A helical minibinder for centromere protein S

A lone tryptophan sat among the helices that formed the binding site on centromere protein S from Gryllus longicercus, the target of this 77-residue minibinder. Every structure and binding effect described here was computed, and however believable, none was measured.

Target sequence: MENIDHEKKLKITCYKAVKNVCQETAKNMGLGMEKAATDLISELIWKKAKRIAEDLELFAKHAKRSTINADDIKLLVRHNEKLKEDLSKLAEEMKKARKSKKSNVATDNDFAEVDSL

Starting binder sequence: SSSLEILEELADAIEEIVSRLRRGRKAPSESGIAATYLIYSVRDIVERLAEPARRRGDSPTLTAENLEEVKDEAERI

Each mutant was built on the best design so far and compared with it. All edits were to the binder.

1. I33Y replaced a helix 2 isoleucine nestled among target Ile73, Leu87, Leu90 and Ala91. The mutant showed a predicted loss. Tyrosine kept only Ala91, and binder Glu30 lost its salt bridge to target Arg98. The long, polar-tipped ring probably fitted this aliphatic pocket poorly.

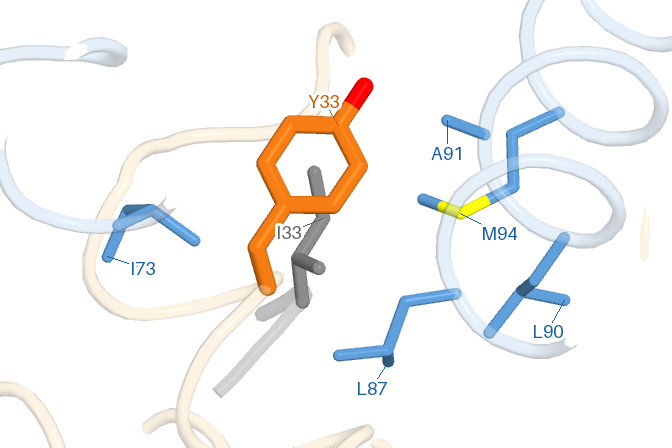
I33Y near target Ile73, Leu87, Leu90 and Ala91, with the old side chain gray, the new one orange and target residues blue. Throughout, dashed lines are the polar contacts of just the one model drawn; the discussion ignores those that don't recur across predictions.

2. A11R, Y37F and T63Y came together. Ala11 had touched target Leu10, Thr63 had met Glu34, and Tyr37 had lain among Lys48, Ile52, Leu76, Val77, Asn80, Leu83 and Leu87. A predicted loss followed. Arg11 added target Thr13 and Tyr63 kept Glu34, but Phe37 retained only Ile52 and Leu83. The missing hydroxyl may have helped seat the ring, though it was not tested alone.

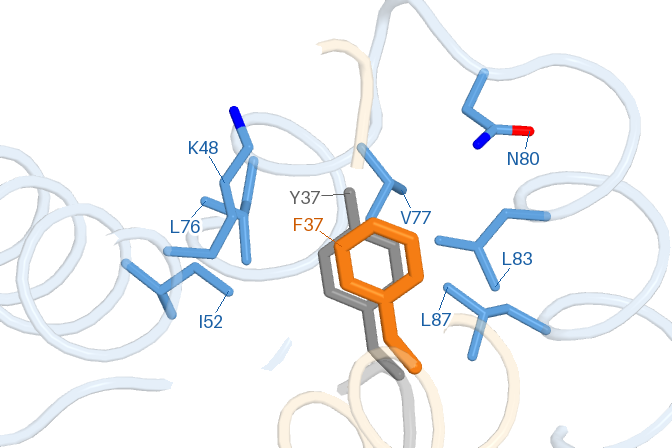
Y37F among target Lys48, Ile52, Leu76, Val77, Asn80, Leu83 and Leu87.

3. I14K and L49F altered residues that had grazed target Ala17 and Met33/Ile41, respectively, while A64L altered an alanine beside Ala36, backbone-bonded to Glu34. Predicted binding was essentially unchanged, and the edits were dropped. Leu64 reached target Leu40, Lys14 remained peripheral, and Phe49 found no stable partner. Small effects may have cancelled.

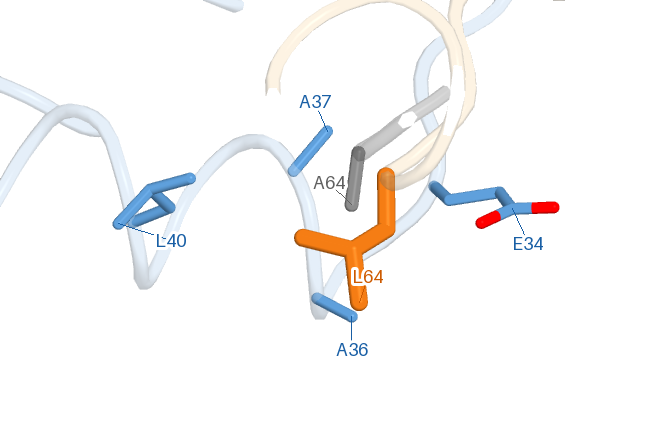
A64L beside target Glu34, Ala36, Ala37 and Leu40.

4. A11S changed the alanine against target Leu10, and S29K a loop serine that brushed Met94. The pair brought a predicted loss. Ser11 only skimmed Leu10 and Thr13, and Lys29 made no lasting contact. Serine, more polar and less helix-friendly than alanine, may have loosened helix 1.

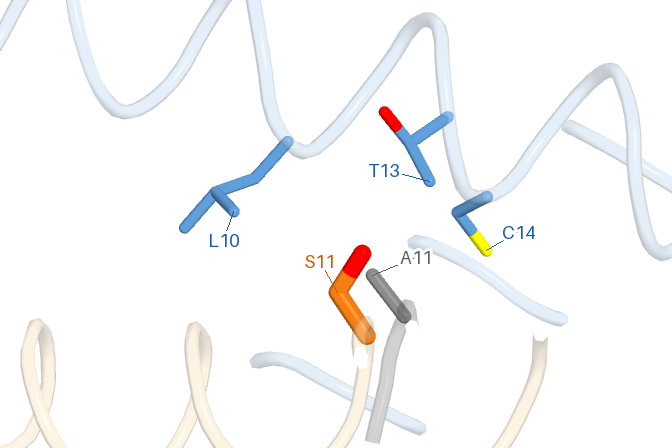
A11S near target Leu10, Thr13 and Cys14.

5. A50M and E75A replaced residues resting on target Met29 and Leu44, respectively. The predicted loss was large. Met50 added target Ala26 and Leu31, but binder Val46 and Leu62 lost those same partners, suggesting crowding. Ala75 gave up Leu44, which could also have mattered.

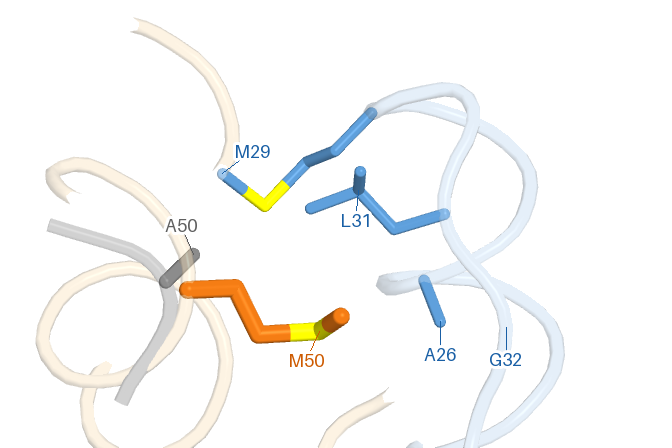
A50M beside target Ala26, Met29, Leu31 and Gly32.

6. E47Y exchanged a helix 2 glutamate lying against target Met29. This gave a predicted gain and became the best design so far. Tyrosine covered both Thr25 and Met29, and its ring probably suited the methionine's nonpolar surface better than a carboxylate had.

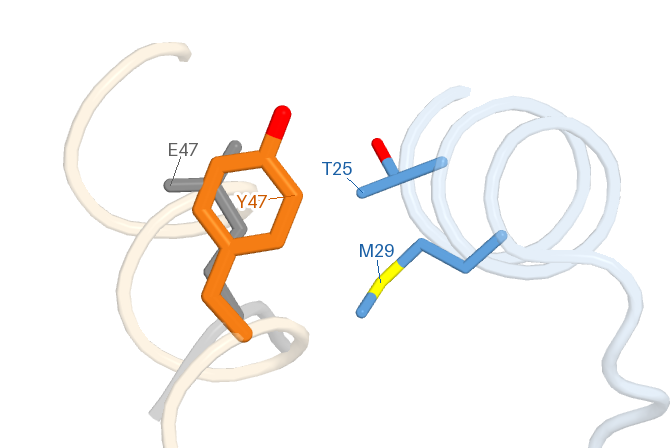
E47Y with target Thr25 and Met29.

7. I14F, P28L and T36Y were combined. Ile14 had grazed target Ala17, Pro28 had leaned on Phe111, and Thr36 had skimmed Leu87 and Phe111. The prediction stayed level, so none was retained. Phe14 engaged target Cys14, Ala17 and Val18, Leu28 added Met94, and Tyr36 met Val114. Lost contacts elsewhere, including binder Asp44's salt bridge to target Lys82, may have offset these additions.

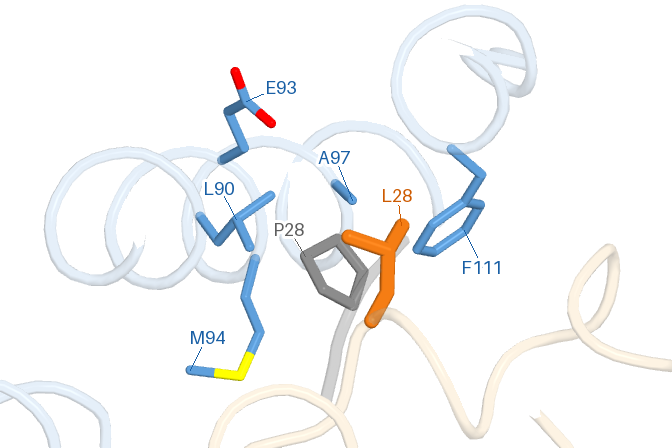
P28L near target Leu90, Glu93, Met94, Ala97 and Phe111.

8. L62I changed a loop leucine that touched target Leu31 and Met33 and formed backbone hydrogen bonds with Gly32 and Glu34. The result was a predicted loss. Isoleucine preserved all these contacts, so they did not explain it. Branching nearer the backbone may have strained the loop.

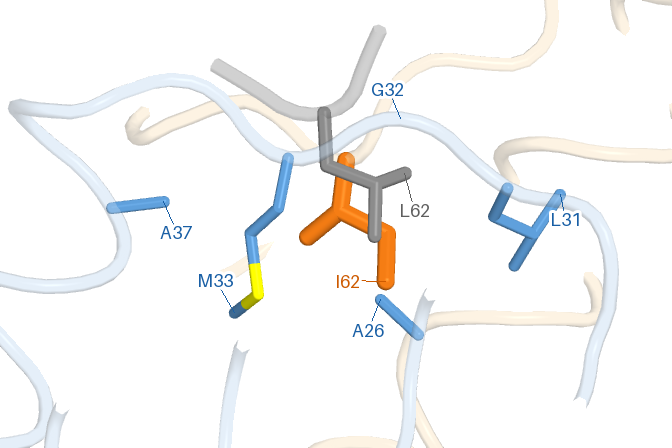
L62I beside target Ala26, Leu31, Gly32, Met33 and Ala37.

9. L4Q altered a leucine against target Asn3 and His6, and A50L the alanine against Met29. A large predicted loss resulted. The binder shifted, Gln4 had no stable partner, and Leu50 reached target Ala26 and Leu31, as methionine had. Both enlargements of Ala50 fared badly, suggesting limited room, although each had a companion edit.

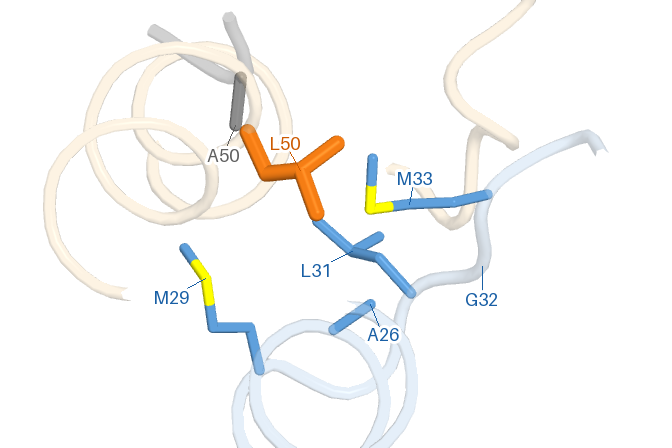
A50L near target Ala26, Met29, Leu31, Gly32 and Met33.

10. L7F replaced the helix 1 leucine seated against target Trp46, Ala49, Lys50 and Ala53. This single edit caused a large predicted loss. The binder moved, leaving Phe7 without lasting contact. The rigid ring apparently could not occupy the space that held leucine.

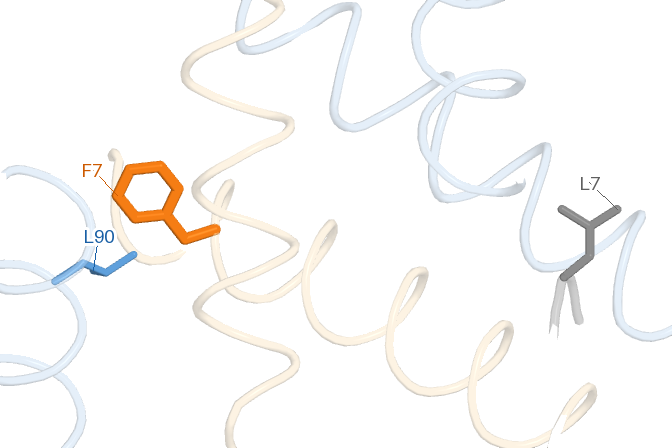
L7F with target Leu90, the old binder superimposed on the new pose.

11. I14F returned, at the isoleucine grazing target Ala17, alongside K71R, at a helix 3 lysine against Leu44. A predicted gain made this mutant the best design so far. Phe14 again covered target Cys14, Ala17 and Val18, while Arg71 merely brushed Leu40. Filling that nonpolar patch seemed the likelier cause, though I14F had brought no net benefit with other companions in mutant 7.

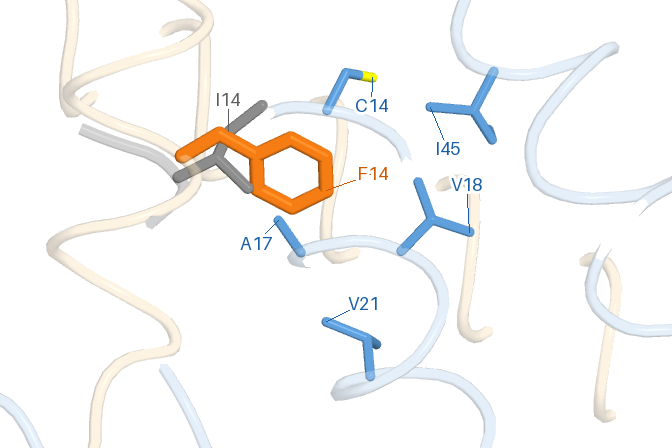
I14F against target Cys14, Ala17, Val18, Val21 and Ile45.

12. Y47K and L62K put lysines in place of the tyrosine on target Thr25 and Met29 and the leucine bound along Leu31 to Glu34. Together they produced a large predicted loss. Lys47 kept its partners, but Lys62 touched only Glu34 and lost the backbone hydrogen bonds. Charge was probably unwelcome on these nonpolar surfaces.

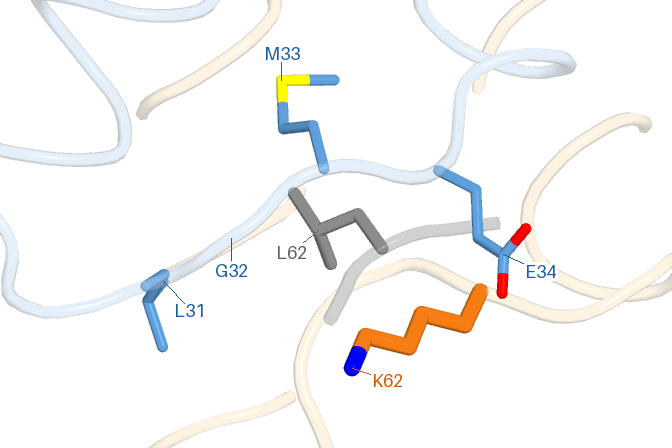
L62K beside target Leu31, Gly32, Met33 and Glu34.

13. K26I changed a loop lysine against target Asn109 and Phe111, and L67V a helix 3 leucine against Leu40 and Ile41. The mutant registered a predicted loss. Ile26 moved to target Ile68, which binder Glu30 no longer touched, while Val67 kept its partners and added Ala37. Loop rearrangement or valine's weaker helix preference could have been responsible.

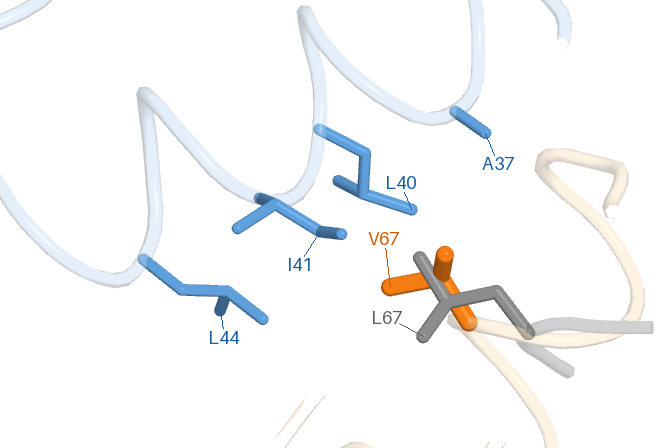
L67V near target Ala37, Leu40, Ile41 and Leu44.

14. S1N replaced the serine backbone-bonded to target Ser66, and K26Y the lysine against Asn109 and Phe111. Here the predicted loss was large. Asn1 kept the bond, Tyr26 only grazed target Leu90, and binder Tyr37 lost a hydrogen bond to target Lys48. As with isoleucine, a bulky replacement at position 26 may have disturbed its surroundings.

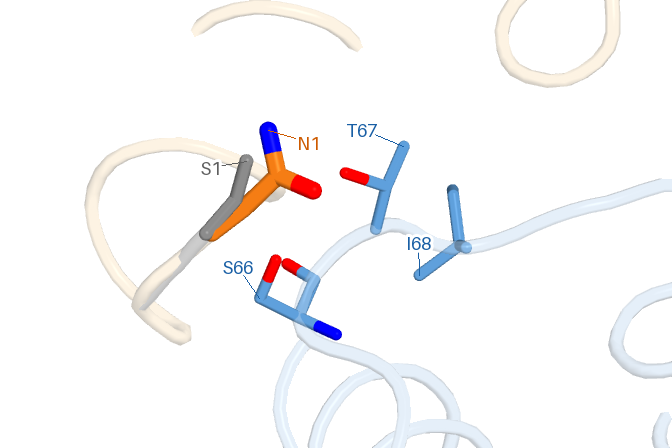
S1N beside target Ser66, Thr67 and Ile68.

15. S2H altered a serine skimming target Glu57, and F14A removed the ring from Cys14, Ala17 and Val18. The outcome was a large predicted loss. His2 settled against Glu57, but Ala14 left its patch mostly uncovered, and binder Ser1 lost its bond to target Ser66. This supported a role for Phe14 without isolating it.

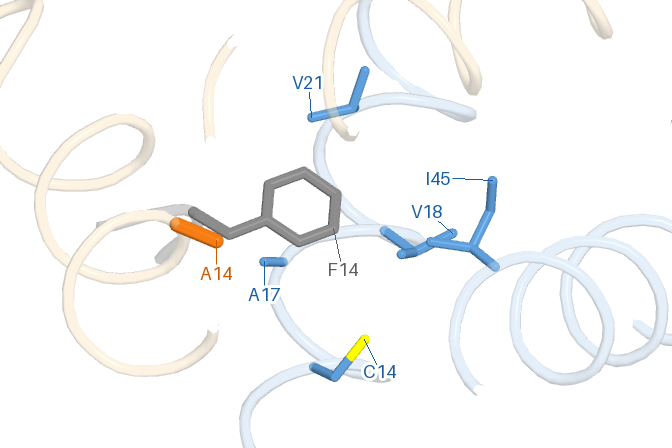
F14A near target Cys14, Ala17, Val18, Val21 and Ile45.

16. D12V, K26P and A64L changed an aspartate with no stable target contact, the lysine against target Asn109 and Phe111, and the alanine by Glu34 and Ala36. They yielded a predicted gain and were kept. Leu64 added target Leu40, while Val12 and Pro26 had no lasting partners, so Lys26's contacts appeared dispensable. Better helix 3 packing or a stiffer loop may have helped, but A64L had also appeared in the neutral mutant 3, and no edit could claim sole credit.

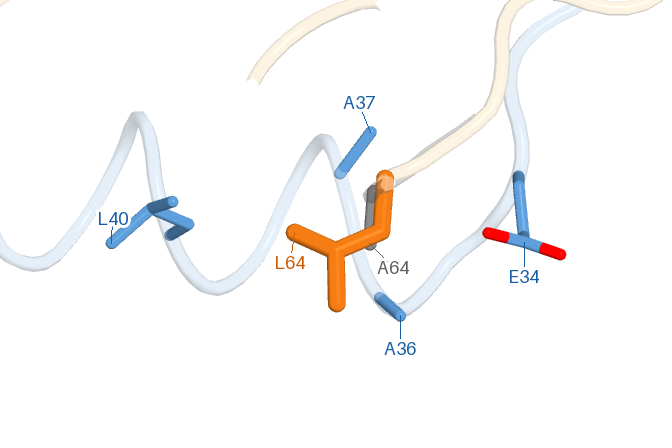
A64L with target Glu34, Ala36, Ala37 and Leu40.

Mutant 16 was the best overall, carrying D12V, I14F, K26P, E47Y, A64L and K71R. It showed a large predicted gain over the start, with a confidently modelled interface.

Final binder sequence: SSSLEILEELAVAFEEIVSRLRRGRPAPSESGIAATYLIYSVRDIVYRLAEPARRRGDSPTLTLENLEEVRDEAERI

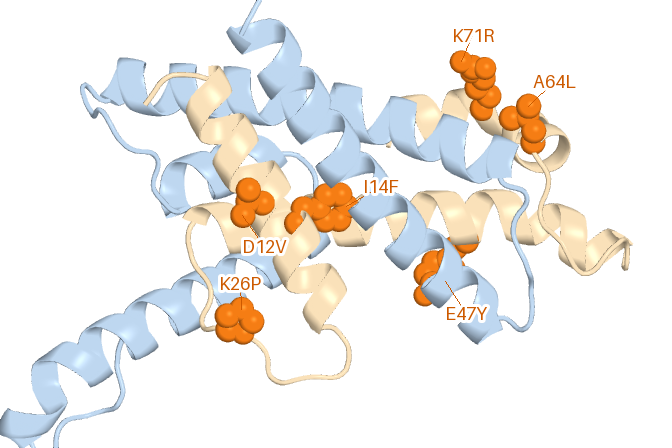
The final complex, with the target pale blue, the binder pale orange and side chains differing from the start as orange spheres.

The predictions favored nonpolar side chains matched closely to the available space. Single edits supported binder Leu7 beside target Trp46, Ile33 in the pocket between Ile73 and Leu90, Leu62 against Leu31 and Met33, and Tyr47 over Thr25 and Met29. Combined edits suggested keeping binder Tyr37 by target Lys48, Phe14 on Cys14, Ala17 and Val18, and a small Ala50 beside Met29, with weaker support for Leu64 on target Leu40 and for binder Pro26. Backbone hydrogen bonds to target Gly32 and Glu34 persisted in every retained design.

The predictions argued against the rings tried at binder positions 7 and 33 and isoleucine at 62, and, less directly, against bulk at 50, alanine at 14, and lysines at 47 and 62. Extra contacts alone did not reliably bring a predicted gain.